The target was a putative lipoprotein from Microbispora, annotated as carrying a signal peptide, and the sequence used may be just one domain of it. Its binding site combined short helical segments with nearby loops, offering a mix of nonpolar and small polar side chains.

Target sequence: MTNTTRARLSGAGLLAAALLLAGCTGGGRADPAHRSPVPLPSPTSSKQDISEANLAYLWPLTVDHGTIECLPSDNAVFVAPDGTTYALNDRAEKAGHPPITPIRAKGSGGGYISLGALLSTTLNLCGKG

The binder was a 118-residue nanobody (VHH), numbered sequentially along the chain rather than by an antibody scheme.

Starting sequence: QVKLEESGGGLVQAGGSLRLSCAASGSISSINLRGWFRQAPGKEREFVADITLGSGRTYYADSVKGRFTIYRDNYKNTVYLQMNSLKPEDTAVYYCNAFDLRKYQLYWGQGTQVTVSS

Predicted starting complex, target first:
């Protein structure tokens, strides 16, 4: 039988090696393969272009870029490359913008990736216009 | 300088529970988002849960909804991940993170191993 019999350390050795690989390869504060977010410029208006590079692991959408905007009354929206303006928060949904669900990305474990970073970045534009 | 320090990992049987903690120290006044990712052997780092510190709004990966709960203690600058009904598939190194909205910086802890035996 394959690798299990060959590795007499199969139980502990393979588990230890696998655990070490899992703990070491991406381990610690700095994952060598991990990319840091590329900073956005300080906002000068209520509207700003944004891309996947700006949020790195936190990017939550199936499109890789678009425009974030804080509209009056803190309505947060995302304008996709196809021109559709999606709501990022409840206020924007109540104002009539479509839910962003159709373009939300799923993580490798299933389920949607958090909108938290994108929403927070968008709300940081409020009051800049 | 932001320091994130995880604790609470370990070995647990399937169906068991663990609570992870992530204490933050240093220049943390503009940190607005705290969360957890995990990385299993041979897989990419994946989102588990996060919490917005101001509002308390939470998000979860579908694979952990109903089993894991993220919450915060702002006095201790600590975020917790309560993990119940653990499965072997939850075996991974768990990393906490923090996003600084002003400095536009993403900080990571060093990770804590969670091993769930069948």
């Amino acid at each position: 039988m394959t690798n299990t019999t060959r590795a007499r350390l199969s139980g502990a050795g393979l588990l230890a090696a696998a655990l070490l690989l899992a703990g070491c390869t991406g381990g610690g504060r700095a994952d060598p393969a991990h990319r840091s977010p590329v900073p956005l410029p300080s906002p000068t208006s209520s509207k700003q272009d944004i891309s996947e590079a700006n949020l790195a692991y936190l990017w939550p959408l199936t499109v890789d870029h678009g425009t974030i905007e804080c509209l009056p009354s803190d309505n947060a929206v995302f304008v996709a490359p196809d021109g559709t303006t999606y709501a990022l928060n409840d206020r924007a949904e109540k104002a009539g913008h479509p839910p962003i669900t159709p373009i939300r990305a799923k993580g490798s474990g299933g389920g949607y990736i958090s909108l938290g970073a994108l929403l927070s970045t968008t709300l940081n534009l409020c009051g800049k216009g | 300088q932001v320091k994130l320090e995880e604790s609470g990992g370990g070995l647990v049987q399937a169906g068991g529970s663990l609570r992870l903690s992530c204490a933050a120290s240093g220049s943390i006044s503009s940190i607005n988002l705290r969360g957890w990712f995990r990385q299993a052997p041979g897989k990419e780092r994946e989102f588990v849960a996060d919490i917005t510190l101001g509002s308390g709004r939470t998000y979860y990966a579908d694979s952990v909804k109903g089993r894991f709960t993220i919450y915060r203690d702002n006095y201790k600058n600590t975020v917790y991940l309560q993990m119940n009904s653990l499965k072997p598939e939850d075996t991974a190194v768990y990393y906490c993170n923090a996003f600084d909205l002003r400095k536009y910086q993403l900080y990571w802890g060093q990770g804590t191993q969670v091993t769930v035996s069948s």

All structures and binding effects here were predicted by computation, not measured in a laboratory. Every change was made to the nanobody, starting from the current lead, the best design up to that round.

## Round 1

Q105→E added a negative charge at a CDR3 position with no steady target contact. The variant was predicted to be a better binder of the target than the starting design, and it became the current lead. The pose shifted, but E105 found no steady partner either, so the contacts did not explain the gain.

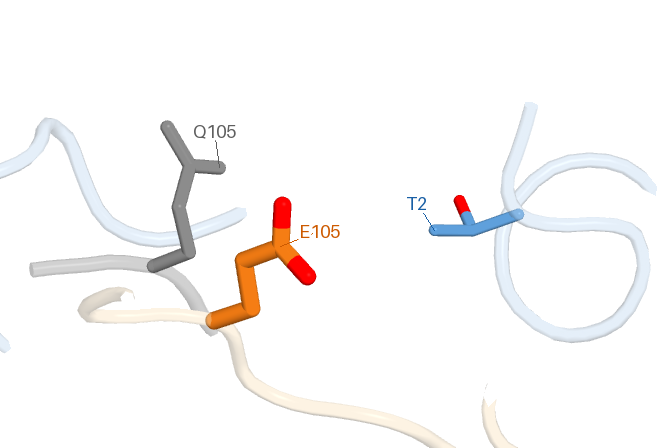
Q105→E near target T2, with the old side chain in gray, the new one in orange and the target in blue. These views use one predicted model apiece and draw its polar contacts as dashes; a bond that most other predictions lack is treated as absent in the text.

## Round 2

F99→M replaced a CDR3 ring that rested against target L55, L58 and A117. Predicted binding fell sharply, and the change was dropped. The variant could not be placed on the target with confidence. Methionine is nonpolar too, but its slim, flexible chain may have fitted this patch less well.

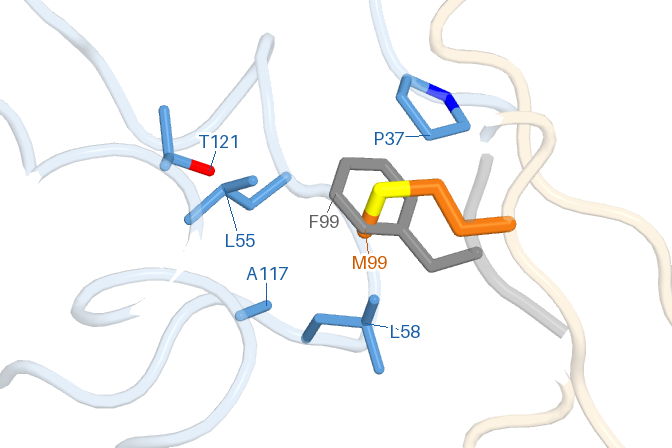
F99→M laid onto the earlier design's pose, with target P37, L55, L58, A117 and T121.

## Round 3

This round combined N32→G, T52→L, S55→T and Y104→W. N32 had hydrogen-bonded to target S120, T52 had grazed that serine, S55 had no steady contact, and Y104 had lain against target P39 and L40. The computed effect on target engagement was an improvement, and all four changes were kept.

In a shifted pose, W104 reached target P37, P39, L40, N54, L55 and T121 and hydrogen-bonded to the backbone of V38 and N54. L52 settled against target G116 and L119, while G32 only brushed S120 and T55 brushed L123. The nanobody's R45 gained a backbone hydrogen bond with target Y57, and E46 lost its bond to target S108. The broader ring and added nonpolar packing plausibly helped, though no change was tested alone.

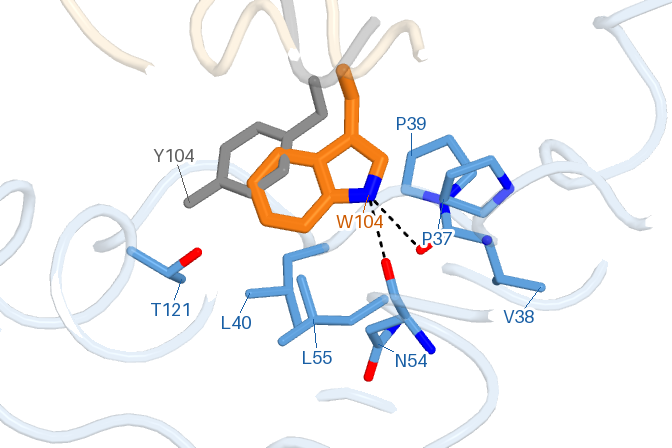
Y104→W with target P37, V38, P39, L40, N54, L55 and T121.

## Round 4

G32→K, L52→F, R57→Y and F99→I were made together. G32 had skimmed target S120, and R57 had skimmed D90 and L119. L52 had packed against target G116 and L119, and F99 against P37, L55 and L58. Relative to the current lead, the set made a far poorer predicted binder and was discarded. No reliable pose emerged. Crowding from the larger residues at 32 and 52 or a poor fit at 99 could each have contributed.

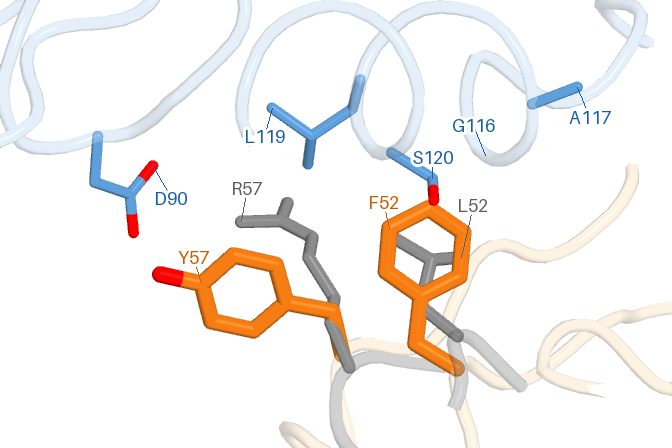
L52→F and R57→Y with target D90, G116, A117, L119 and S120.

## Round 5

F99→Y added a hydroxyl to the ring that sat against target P37, L55 and L58. Predicted binding went steeply downward, so F99 stayed. The model gave no trustworthy complex. The hydroxyl probably added unwanted length and polarity among nonpolar neighbors.

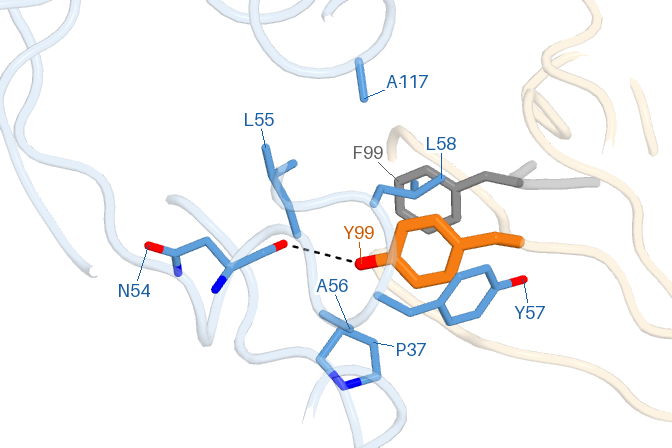
F99→Y with target P37, L55, L58, A117 and nearby residues.

## Round 6

L53→I moved the branch point of a CDR2 side chain that had no steady hold on the target. This variant was predicted to bind better than the current lead and replaced it. I53 also stayed clear of the target, although the pose moved. An effect on loop shape was possible, but the contacts offered no explanation.

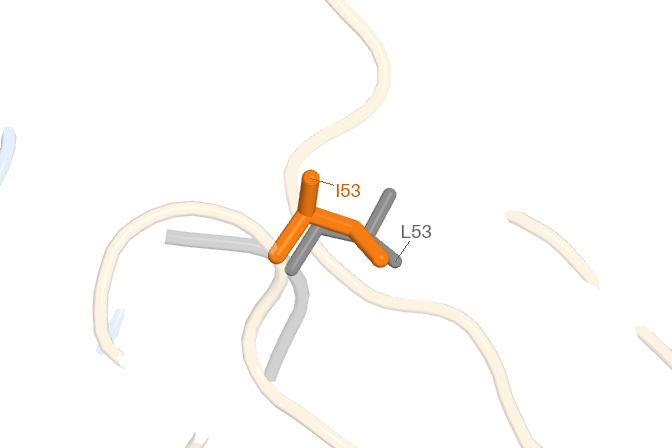
L53→I, with no target residue close enough to draw.

## Round 7

The changes were L52→F, L101→R, W104→R and L106→Y. L52 had covered target G116, L119 and S120, and L101 had met S120 and N124. W104 had filled the patch around target P39 and L55, and L106 had rested on P37 and L58. Modelled binding afterwards was greatly reduced, and none was kept. The pose was left uncertain. Losing the tryptophan's broad contact was one plausible cause among several.

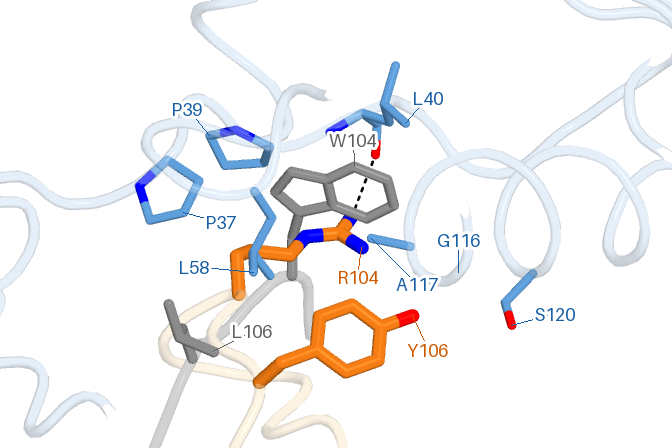
W104→R and L106→Y with target P37, P39, L40, L58 and nearby residues.

## Round 8

Y59→L removed a CDR2 ring lying along target S114, L115 and G116. The predicted effect on target engagement was a large loss, and tyrosine was retained. No dependable binding arrangement was found. A shorter, branched side chain probably could not cover this stretch as the flat ring had.

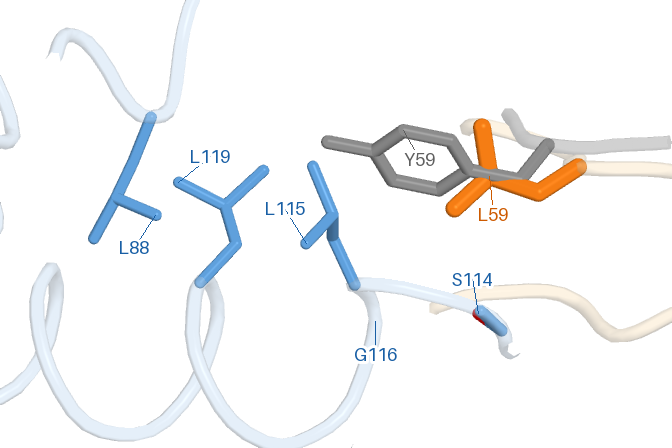
Y59→L with target L88, S114, L115, G116 and L119.

## Round 9

G54→K, R57→T and L106→V came as a set. G54 had no steady contact, R57 had grazed target L119, and L106 had packed against target P37 and L58. Relative to the current lead, the set made a better predicted binder and was carried forward.

K54 found no steady partner, T57 still grazed target L119, and V106 only brushed P37, Y57 and L58. As the pose shifted, F99 gained target A117, but F37 lost target L58, R45 lost P32 and Y59 lost S114. These contacts did not account for the gain or single out any change.

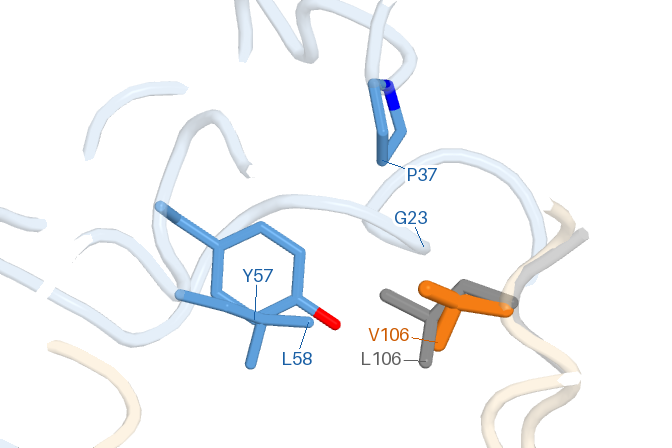
L106→V, with the old binder laid onto the new pose, beside target G23, P37, Y57 and L58.

## Round 10

This round tried L33→P, L52→F, T55→V and Y59→V. L33 had sat on target G116 and A117, L52 on G116, L119 and S120, and Y59 on L115, G116 and L119. T55 had just reached target L123. The direction of predicted binding was sharply downward, and the set was rejected. The model could not settle on a pose. Losing the Y59 ring may have been enough, given round 8, though the other changes also lay along this helix.

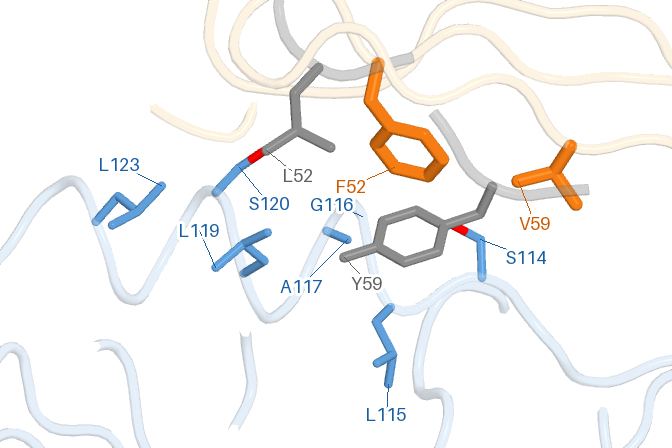
L52→F and Y59→V with target S114 through A117, L119, S120 and L123.

## Round 11

L101→R, this time alone, replaced the CDR3 leucine against target S120 and N124. The variant was predicted to be a worse binder than the current lead and was set aside.

R101 packed against target N124 and hydrogen-bonded to it, but left S120. The pose moved, with E46, Y59 and D62 gaining target contacts while Y59 lost target L119 and F99 lost A117. The new polar contact apparently did not repay the loss of leucine's compact fit.

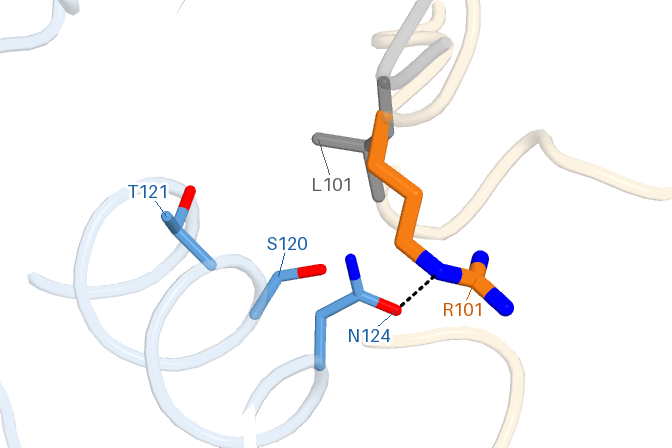
L101→R with target S120, T121 and N124.

## Round 12

Y59→D put a small acid in place of the ring on target L115, G116 and L119. Predicted binding was reduced, and the change was not adopted. In a shifted pose, D59 formed a salt bridge with the target's R104 but gave up the helix contacts. The charge pair seemed a poor trade for the ring's packing.

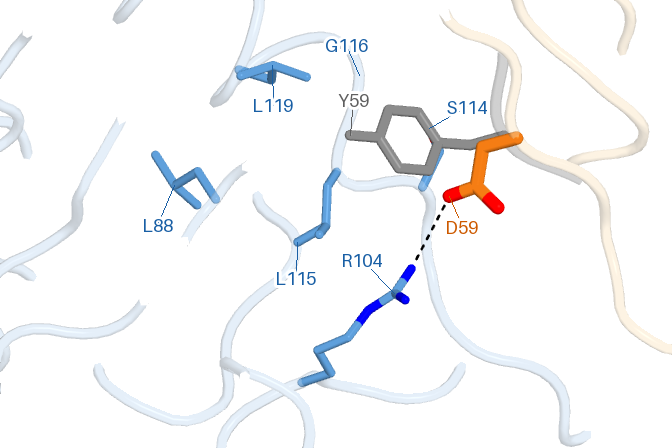
Y59→D with target L88, R104, S114, L115, G116 and L119.

## Round 13

L33→M lengthened the CDR1 side chain resting on target G116 and A117. Computed target engagement was comparable to that of the current lead, which stayed in place. M33 kept the same partners, and Y59 regained target S114 as the pose adjusted. These small target residues probably left a shallow surface that either nonpolar chain could cover.

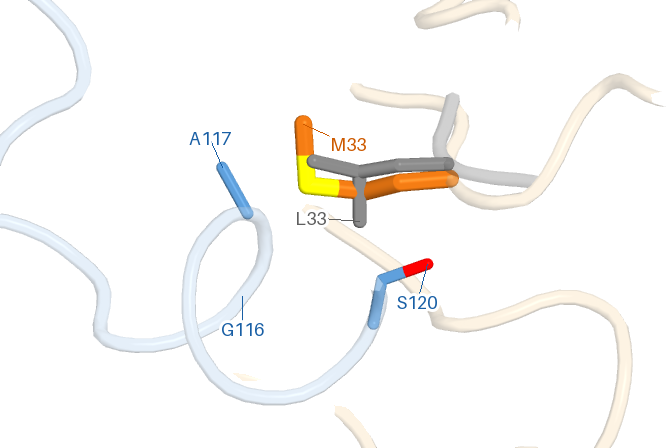
L33→M with target G116, A117 and S120.

## Round 14

L52→F, L101→F and W104→R were combined. L52 had touched target G116, L119 and S120, and L101 had touched S120 and N124. W104 had spanned target P37 through L40, N54, L55 and T121. Relative to the current lead, the result was a far poorer predicted binder, and it was dropped. Its placement on the target was unresolved. Arginine seemed ill suited to the tryptophan's largely nonpolar patch, but either new ring could also have crowded the helix.

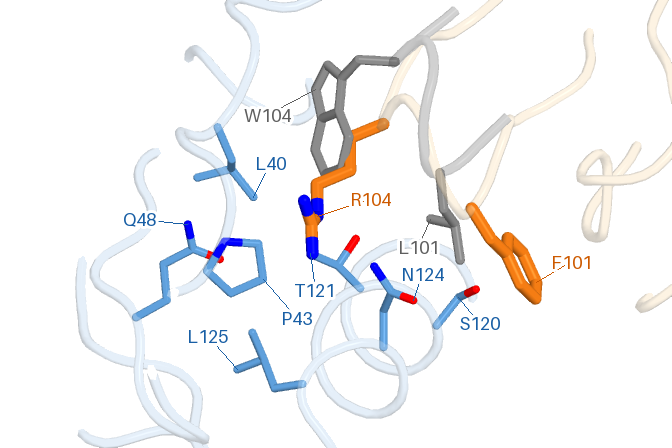
W104→R and L101→F with target L40, S120, T121, N124 and nearby residues.

## Round 15

The changes were I28→T, R34→M, F99→L and V106→I. I28 and R34 had no steady target contact, F99 had rested on target L55 and A117, and V106 had skimmed P37, Y57 and L58. Predicted binding moved in neither direction appreciably, and the current lead was retained.

The pose shifted, with T28 and M34 still lacking steady partners. L99 kept only target A117, while I106 packed against P37 and L58 and F37 regained target L58. That extra packing may have offset the smaller residue at 99, where a ring was evidently not indispensable in this combination.

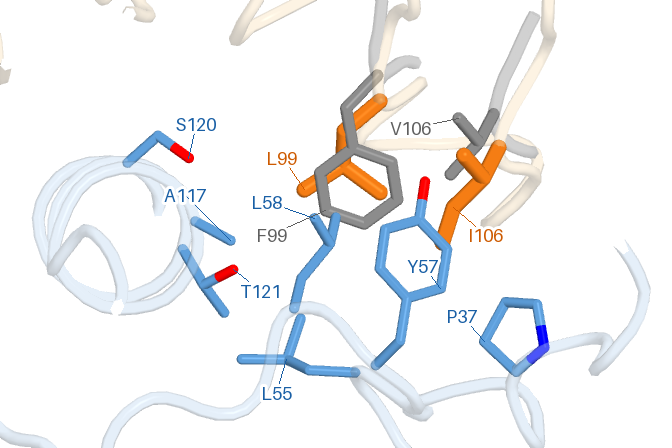
V106→I and F99→L with target P37, L55, Y57, L58, A117 and nearby residues.

## Round 16

L101→F was tested alone, replacing the leucine against target S120 and N124. The variant was predicted to be a far worse binder than the current lead and was rejected.

F101 lay on target S120 and T121 instead. In the altered pose, F99 lost target L55 and A117, and Y59 lost L119. New contacts with target P37 and S114 did not make up the difference. The rigid ring may have pushed the nanobody out of its seat on the helix.

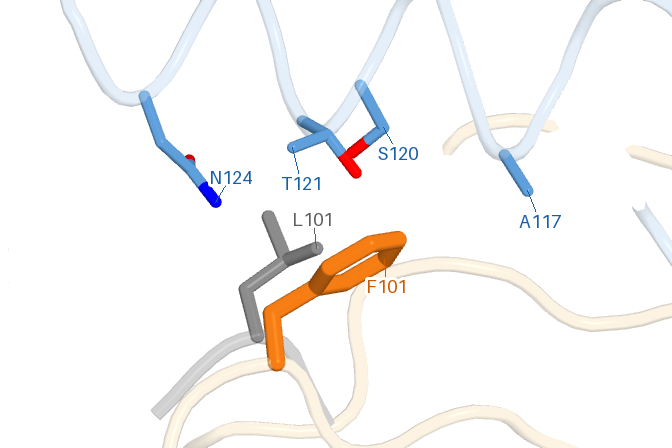
L101→F with target A117, S120, T121 and N124.

## Round 17

L33→A, D50→M and L101→F were made together. L33 had covered target G116 and A117, D50 had hydrogen-bonded to target S114, and L101 had met S120 and N124. Predicted binding was much reduced, and the set was discarded. No convincing pose remained. L101→F had been costly alone, so the effects of trimming L33 and removing the D50 bond could not be separated out.

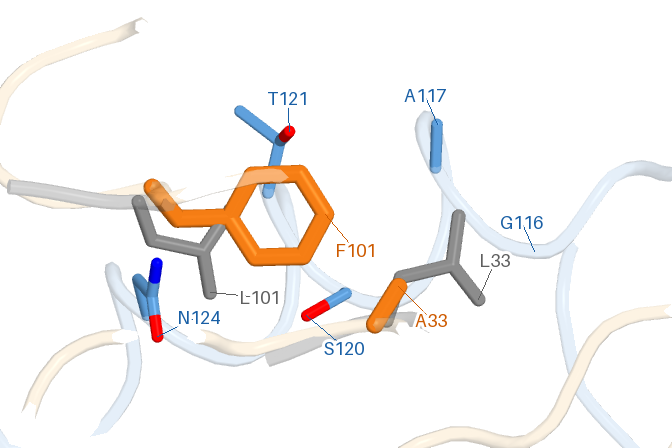
L101→F and L33→A with target G116, A117, S120, T121 and N124.

## The final design

The best design overall was the round 9 variant, carrying N32→G, T52→L, L53→I, G54→K, S55→T, R57→T, Y104→W, Q105→E and L106→V. It was predicted to bind far better than the starting nanobody, with a confidently modelled interface.

Final sequence: QVKLEESGGGLVQAGGSLRLSCAASGSISSIGLRGWFRQAPGKEREFVADILIKTGTTYYADSVKGRFTIYRDNYKNTVYLQMNSLKPEDTAVYYCNAFDLRKWEVYWGQGTQVTVSS

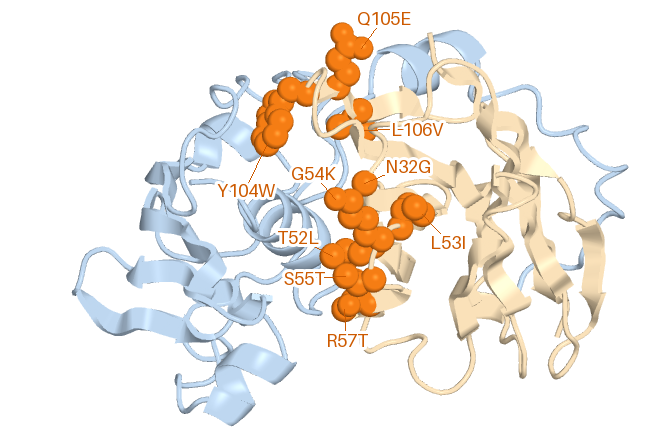
The final complex, with the target in pale blue, the binder in pale orange and side chains that differ from the start as orange spheres.

## What the predictions favored

The predictions favored well-fitted, mostly nonpolar side chains along the target helix from L115 to N124. On the nanobody, that meant leucine or methionine at 33, leucine at 52 and 101, and tyrosine at 59. The neighboring target S114 took packing from F47 and a hydrogen bond from D50.

Beside the helix, they favored tryptophan at 104 to span target P37 through L40, L55 and T121 and bond to the nearby backbone. Phenylalanine suited position 99, against target L55 and A117, with leucine tolerated in one combination. Framework F37 and W108 covered target Y57. Some predicted gains came from positions without steady contact, namely E105 and I53.

The clearest changes to avoid were methionine or tyrosine at 99, leucine or aspartate at 59, and phenylalanine or arginine at 101. Phenylalanine at 52 and arginine at 104 appeared only in sets with poor predicted binding, so they remained suspects. At 59 and 101, the predictions preferred the existing packing to a new salt bridge or hydrogen bond.